Mutating an antibody Fv against a Rhizobiaceae glutaredoxin domain

The target was a glutaredoxin domain-containing protein from Rhizobiaceae, possibly just one domain of it.

Target sequence: MGWKIVSRPDCKWCTRAKAHLAVRGIDFEEEHLDTLEAQLAFKESTGHDTFPQIWDGDQHVGGFSQLRIHLA

Starting Fv: VH: QVQLQESGPGLVEPSGTLSLTCAVSGGSNNDEDIVTWVRQTPGTGLEWIGEIFLTGFTEYNPSLKSRVTISVDKSKNQFSLKLSSVIAADTAAYYCARIEGRDQLMEYWGQGTLVTVSS VL: DIQMTQSPSSLSASVGDRVSITCRASQNVIRLLNWYQQKPGKAPKLLINAASRLQSGVPSRVSGSGSGTDFTLTISSLQSEDFATYYCQQSYGFLDTFGQGTKVEIK

Modelled complex:
């Protein structure tokens, strides 16, 4: 199980999170939540209300600042 | 309602340290919440200084990075900006702004404070 | 750094005029482009996020368009409260950068 990013449209930190993984040569799967309905369903099912949300395999890393700390 | 108030000395000696505090009232307490510092002069316009997440993670404008420190006191919801070795070009209006990680559509700005580097 | 260039630097207009301000990025910023309004003595106010998303409380006569490198802010029928300076700002790069501003003045 590899890296995963859950993202939304027009998201500054989603774009930056992907860029930080890319410059490190880390491949990742991306799930785009294109509608407010999908985003709300994600929040309801997972309890996470910010984007992006990032996993390193089975480990939930968190949002953008948590990713930057994790990769440090 | 989120409100921000900048404070600090309005006059700083050359070679001294500019030191400002941004007191934030209201708002969420999410690790992805951000305070940003921006300054403005008539000559250079708006310039991003840097930002800090509630996690303490910071990013700085490369042109200022050697002189700037942004920090947070989460217990007081207070954010500070320090800029060392100031010169006349650092004379500007300084603003703090809050962006909540939950809703990146909302920005809350302080009123700004003018800091003059004396000659 | 991604440079942001606004045109024009200033313009004179009358109430009721349609005005447009352009912003060009030195690199592709996709849609991560904001517009701010600033009045003298006040902090900048975010009007538009993500090229075209109007902020709450901003009148519908204000609109944004564009993607990539070329962006436009349009005020369809200028009102007295619209006389201000407008800034674009990109948030795609690792460093946020602002345009130099466009001052909209009374003719």
């Amino acid at each position: 199980m590899g890296w995963k990013i859950v993202s939304r449209p027009d998201c500054k930190w989603c774009t930056r999170a992907k860029a930080h993984l890319a410059v490190r040569g880390i491949d990742f799967e991306e799930e785009h939540l294109d509608t407010l309905e999908a985003q709300l369903a994600f929040k309801e099912s997972t309890g996470h209300d910010t984007f992006p949300q990032i996993w390193d395999g089975d480990q939930h890393v968190g949002g953008f600042s948590q990713l930057r700390i994790h990769l440090a | 309602q989120v409100q921000l108030q900048e404070s600090g000395p309005g006059l700083v000696e050359p070679s001294g340290t500019l030191s400002l505090t941004c007191a934030v009232s209201g708002g969420s307490n999410n690790d992805e919440d951000i305070v940003t510092w921006v300054r403005q002069t008539p000559g250079t316009g708006l310039e991003w200084i840097g930002e800090i997440f509630l996690t303490g993670f910071t990013e700085y404008n490369p042109s200022l990075k050697s002189r700037v420190t942004i920090s947070v006191d989460k217990s007081k919801n207070q954010f500070s900006l320090k800029l060392s070795s100031v010169i006349a070009a650092d004379t500007a209006a300084y603003y703090c702004a809050r962006i909540e990680g939950r809703d990146q559509l909302m920005e809350y700005w302080g009123q700004g404070t003018l800091v003059t580097v004396s000659s | 750094d991604i440079q942001m260039t606004q045109s024009p630097s200033s313009l004179s207009a009358s109430v009721g005029d349609r005005v447009s301000i352009t912003c060009r990025a030195s690199q592709n910023v996709i849609r991560l482009l904001n517009w701010y309004q600033q009045k003298p003595g006040k902090a900048p106010k975010l009007l538009i996020n993500a090229a075209s998303r109007l902020q709450s409380g901003v009148p519908s006569r204000v609109s944004g368009s564009g993607s990539g490198t070329d962006f436009t802010l349009t005020i369809s029928s200028l009102q007295s409260e619209d006389f201000a300076t407008y800034y674009c700002q990109q948030s795609y790069g690792f460093l946020d950068t602002f345009g130099q501003g466009t001052k909209v003045e009374i003719k």

The site comprised a helical stretch from K12 to H20, another from F64 to I69, and loop residues R8, D10, C11, D49, T50, F51 and G63. Binder residues are marked HC (heavy chain) or LC (light chain) and numbered sequentially along each chain, not by an antibody scheme; unmarked residues are the target's. All structures and binding outcomes here were computed, not measured. The starting Fv served as the current lead until a mutant surpassed it.

The first mutant was HC E32→F + LC S91→D. HC E32, in CDR-H1, lay against G63 and hydrogen-bonded to S65, while LC S91, in CDR-L3, touched K12. The pair was predicted to destabilize the complex severely. No reliable binding mode emerged, though phenylalanine could not have replaced the carboxylate's hydrogen bonds.

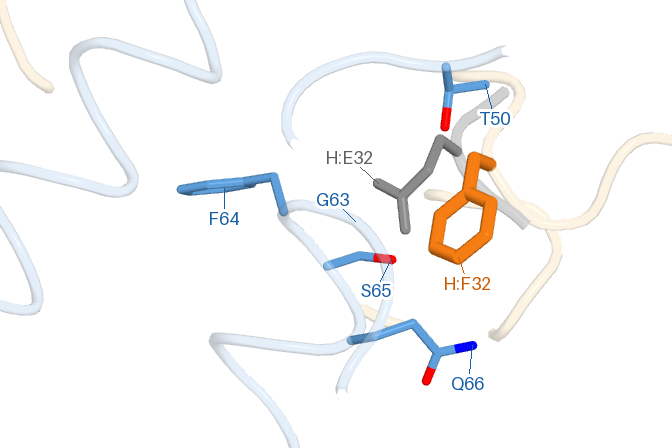
HC E32→F overlaid on the earlier pose near target G63, F64 and S65, with the old side chain gray, the new one orange and target residues blue. Dashes in these pictures mark polar contacts in a single prediction; only those that persist from model to model count as bonds in the text.

HC E32→T + HC E59→Q altered the same S65 partner and neutralized a CDR-H2 glutamate that formed a salt bridge with R68. In the model, this binder fell far short of the current lead. Its placement was uncertain, and losing either acid could have been responsible.

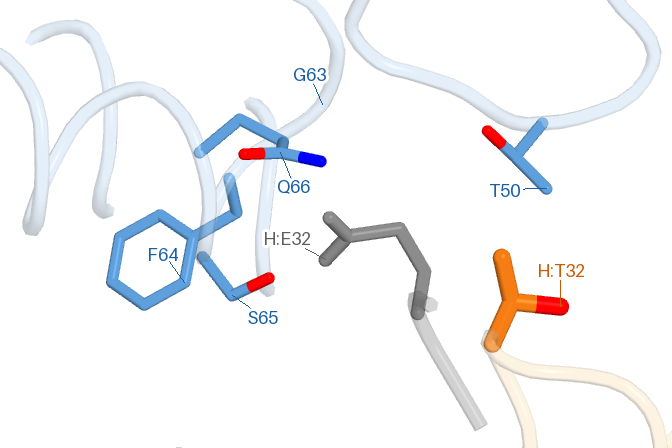
HC E32→T overlaid on the earlier pose near target G63, F64 and S65.

HC E59→Y + LC D96→P replaced the R68 partner and a CDR-L3 aspartate that bridged K12 and R16. Predicted binding weakened greatly. The tyrosine hydrogen-bonded to R68 and met W13 and F64, but the proline made no lasting contact. Aromatic packing apparently could not make up for leaving this basic surface short of countercharges.

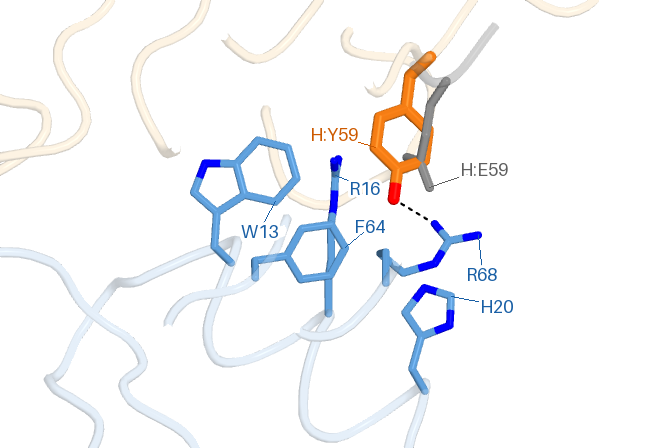
HC E59→Y near target W13, F64 and R68.

Next came HC G101→S + HC R102→S + LC A50→L. In CDR-H3, HC G101 grazed T50 and HC R102 paired with D49; LC A50, in CDR-L2, rested against D10. The computed complex was much less stable. HC S101 only brushed W13 and T50, HC S102 disengaged, and LC L50 met K12. The pose shifted and hydrogen bonds to S65 and Q66 were lost, so the damage seemed to extend beyond the mutated sites.

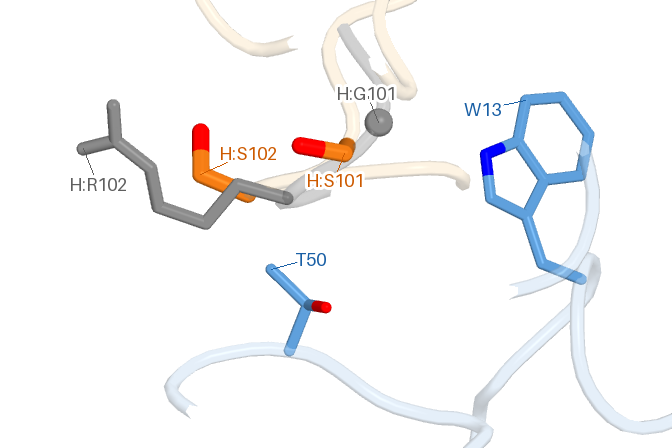
HC R102→S + HC G101→S near target W13 and T50, with the old binder overlaid on the new pose.

HC E59→D + LC Y92→T shortened the R68 partner and removed a CDR-L3 ring lying against T15. The mutant was predicted to underperform the current lead. The salt bridge survived, while the threonine only skimmed T15 and R16. Lost packing or poorer bridge geometry may have been the cost.

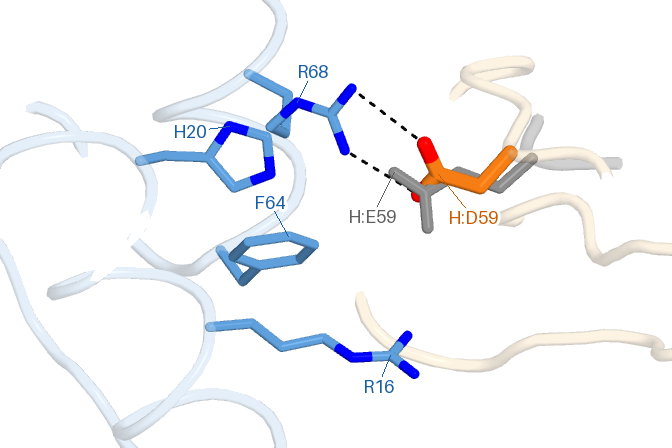
HC E59→D near target F64 and R68.

In HC E32→F + HC Q104→W + LC F94→D, the S65 partner changed along with HC Q104, which touched W13 and hydrogen-bonded to the F51 backbone, and LC F94, which covered A19 and H20. Modelled binding dropped sharply. No dependable pose was found. Putting large rings in polar positions and a charge in a packing position offered several possible causes.

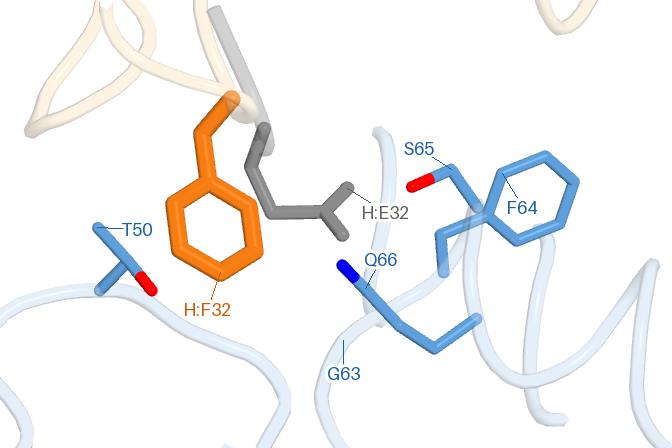
HC E32→F near target G63, F64 and S65.

LC R31→H + LC F94→W + LC D96→I changed the CDR-L1 arginine paired with D10, the ring over A19 and H20, and the acid between K12 and R16. These mutations destabilized the predicted complex. The new residues made only glancing contacts, with T15, H20 and R16 respectively. The vanished salt bridges were a likely cause, and the larger ring added no packing.

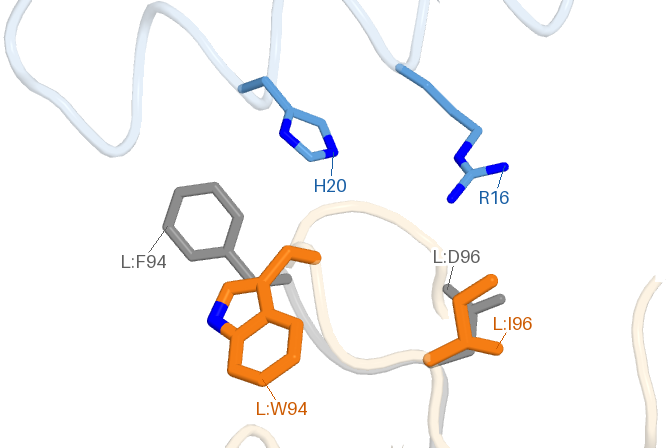
LC F94→W + LC D96→I near target R16 and H20, with the old binder overlaid on the new pose.

HC F53→P + LC I30→Y replaced a CDR-H2 ring set against W13, F64 and S65, and a CDR-L1 residue just reaching T15. The binder's predicted performance was far below that of the current lead. The model could not place it with confidence. Proline may have both removed aromatic packing and distorted the loop.

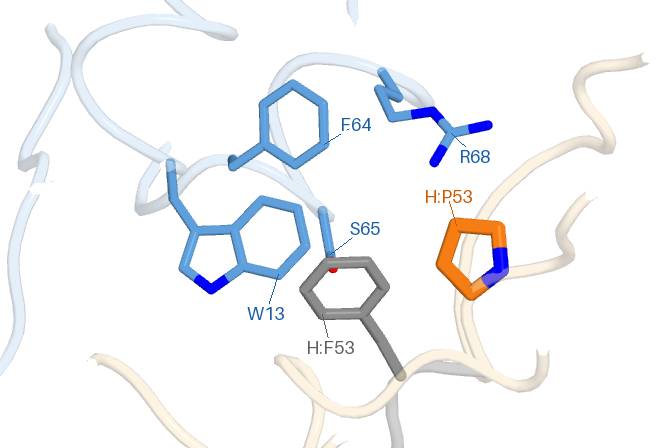
HC F53→P near target W13, F64 and S65.

HC G101→A + HC D103→N changed the glycine grazing T50 and a CDR-H3 aspartate with no persistent contact. Predicted binding improved. The alanine settled against T50, the asparagine brushed R8, and HC E32 gained hydrogen bonds to the F64 and Q66 backbone. A methyl group may have filled a small gap or steadied the loop, though the two mutations were not tested separately. Both were carried forward in the new current lead.

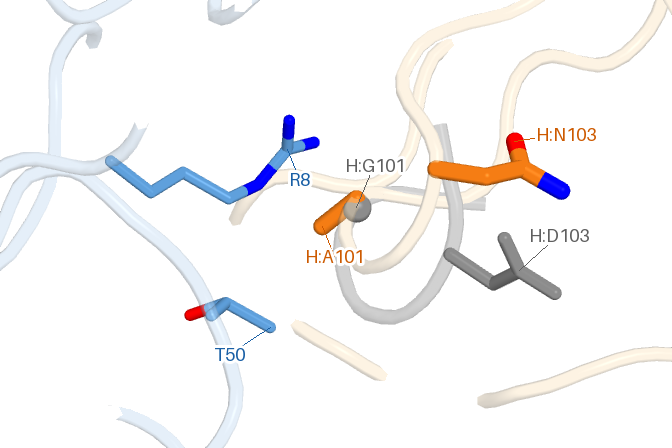
HC G101→A + HC D103→N near target R8 and T50.

HC T55→L + HC R102→V + LC S91→Q followed. HC T55, in CDR-H2, hydrogen-bonded to S65; HC R102 bridged D49 and now bonded to R8 through its backbone; LC S91 touched K12. The set was predicted to destabilize the complex badly. The leucine met S65, Q66 and I69 without a hydrogen bond, the valine made only faint contacts, and the glutamine stayed against K12. LC F94 also left A19 and H20. Greasy contact seemed a poor exchange for the polar bonds.

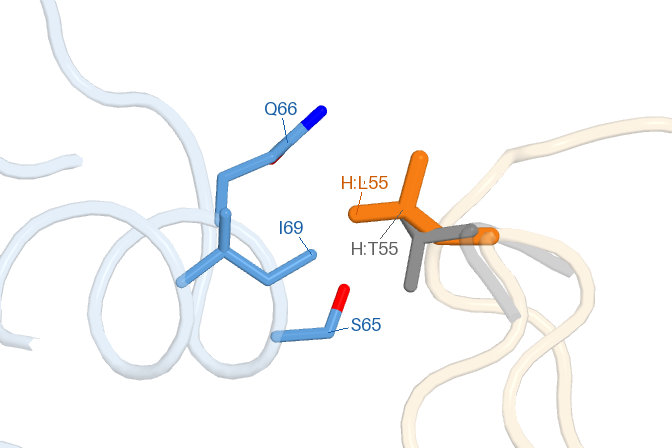
HC T55→L near target S65, Q66 and I69.

HC E59→D + HC A101→S + LC S52→T involved the R68 partner, the methyl against T50, and a CDR-L2 serine clear of the target. This binder trailed the current lead in the prediction. The R68 bridge persisted and LC T52 stayed out of contact, but HC S101 only grazed T50, suggesting that a hydroxyl suited that spot less than a plain methyl.

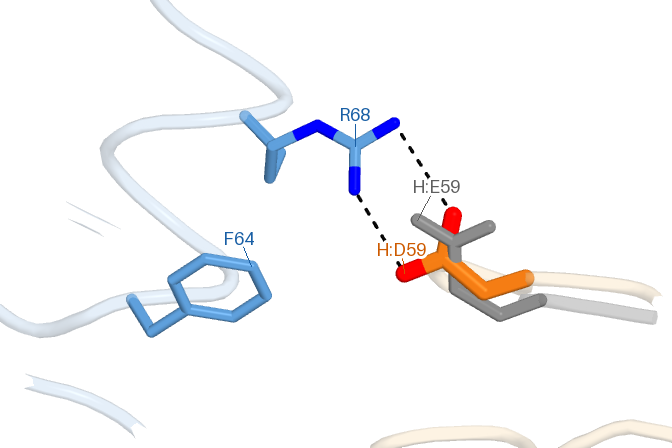
HC E59→D near target F64 and R68.

LC S91→G + LC F94→W + LC D96→W reworked the CDR-L3 contacts with K12, R16, A19 and H20. Computed binding weakened drastically. The glycine hardly reached K12, and the tryptophans only skimmed K12 or R16. Bulk apparently replaced neither the acid's charge nor the phenylalanine's fit.

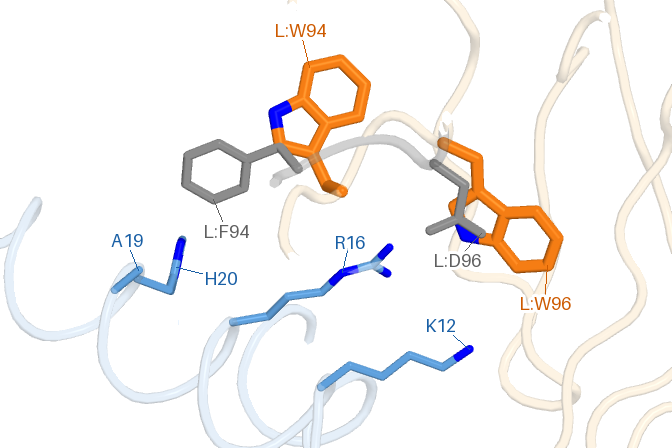
LC F94→W + LC D96→W near target K12, R16, A19 and H20.

HC E59→Y + LC L32→V + LC D96→P removed the acids facing R68, K12 and R16 and shortened a CDR-L1 leucine lying against D10 and K12. The modelled complex was heavily destabilized. The tyrosine again hydrogen-bonded to R68, while the valine and proline made marginal contacts. As before, missing countercharges were the likely problem.

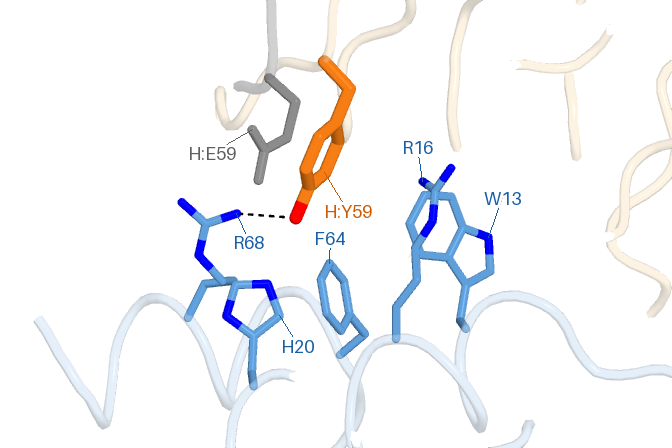
HC E59→Y near target F64 and R68.

HC Q104→N + LC L32→I + LC S91→I changed two LC neighbors of K12 and a glutamine that now touched C11 and W13 and hydrogen-bonded to the K12, W13 and F51 backbone. The mutant was predicted to do far worse than the current lead. Both isoleucines met K12, but the asparagine merely brushed R8. One methylene shorter, its amide probably could not reach those backbone groups.

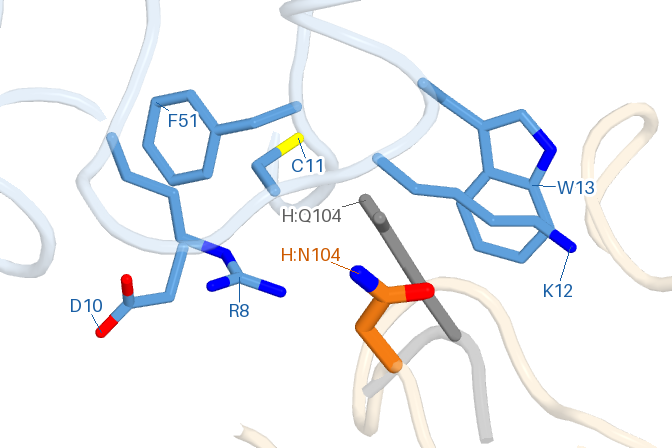
HC Q104→N near target C11, K12, W13 and F51.

HC N103→G + LC L32→E replaced the asparagine brushing R8 and the leucine against D10 and K12. Predicted binding fell steeply. The glycine lightly touched R8 and D49, and the glutamate hydrogen-bonded to T15 instead of pairing with K12. Repulsion from D10 may have turned it aside, and glycine may have loosened CDR-H3.

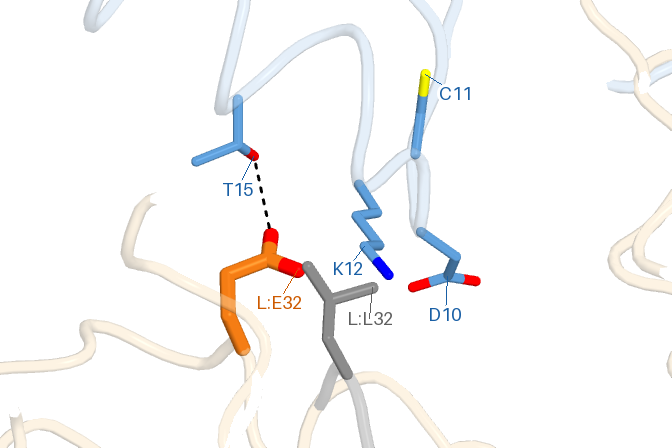
LC L32→E near target D10, K12 and T15.

HC E32→D + HC E59→D shortened the acid bonded to S65 and the F64–Q66 backbone, and the acid paired with R68. Together they destabilized the computed complex. HC D32 kept its bonds to F64 and S65 but not Q66, HC D59 still bridged R68, and HC T55 lost its bond to S65. Every mutant carrying HC D59 had now fallen short, hinting that glutamate's reach mattered there.

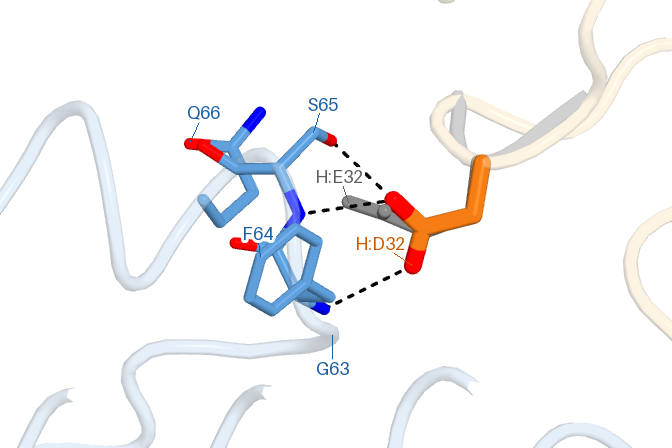
HC E32→D near target G63, F64, S65 and Q66.

HC F53→V + LC F94→L swapped out the rings against W13, F64 and S65 and against A19 and H20. In the model, the binder greatly underperformed the current lead. The valine retained only S65, and the leucine grazed R16 and H20. Smaller aliphatic groups apparently could not cover these surfaces.

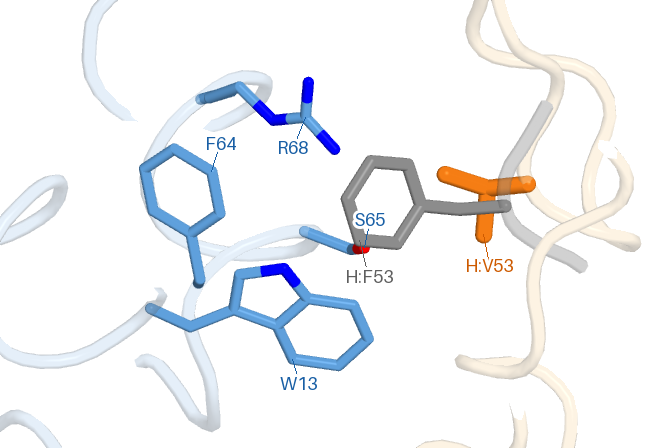
HC F53→V near target W13, F64 and S65.

HC E32→D + HC I34→A + HC T55→S trimmed the acid at the F64–Q66 backbone, a CDR-H1 isoleucine against W13, and the threonine bonded to S65. Binding was predicted to strengthen. HC D32 held F64 and S65, and HC S55 kept the hydroxyl bond. HC A34 largely withdrew from W13, which HC I99 now contacted, while HC D31 gained a backbone bond to S65. Smaller side chains may have allowed closer seating, though none could be credited alone. All three were kept.

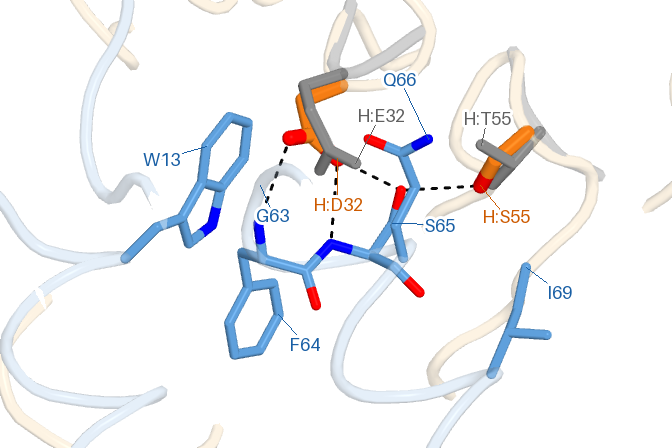
HC E32→D + HC T55→S near target G63, F64, S65 and I69.

That mutant was the best overall, carrying HC E32→D + HC I34→A + HC T55→S + HC G101→A + HC D103→N and an unchanged LC. Its interface was modelled with confidence, and its predicted binding was far better than that of the starting Fv.

Final Fv: VH: QVQLQESGPGLVEPSGTLSLTCAVSGGSNNDDDAVTWVRQTPGTGLEWIGEIFLSGFTEYNPSLKSRVTISVDKSKNQFSLKLSSVIAADTAAYYCARIEARNQLMEYWGQGTLVTVSS VL: DIQMTQSPSSLSASVGDRVSITCRASQNVIRLLNWYQQKPGKAPKLLINAASRLQSGVPSRVSGSGSGTDFTLTISSLQSEDFATYYCQQSYGFLDTFGQGTKVEIK

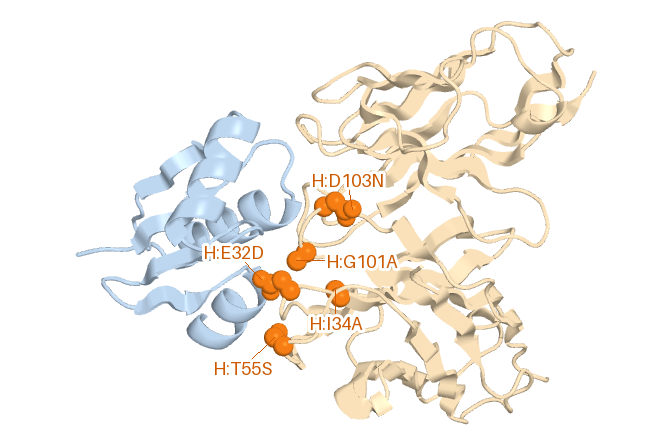
The final complex, with the target pale blue, the binder pale orange and side chains that differ from the start as orange spheres.

Because mutations were always combined, the preferences of single positions remained inferences. The predictions favored acids facing the target's basic residues: LC D96 at K12 and R16, HC E51 at R16, and glutamate rather than aspartate at HC 59 for R68. Opposite D10 they favored LC R31 and LC R53, with leucine at LC 32. The F64–S65 helix start suited an acid at HC 32 and a small hydroxyl at HC 55, while the K12, W13 and F51 backbone suited the full reach of HC Q104.

For packing, the predictions favored HC F53 against W13 and F64, HC F57 against R68 and I69, LC Y92 against T15, and LC F94 over A19 and H20. The best design also had alanines at HC 34 and HC 101, and retained HC R102 near R8. The predictions disfavored trading salt bridges or hydrogen bonds for hydrophobic bulk, resizing the well-fitted rings, shortening HC Q104, and placing an acid beside D10.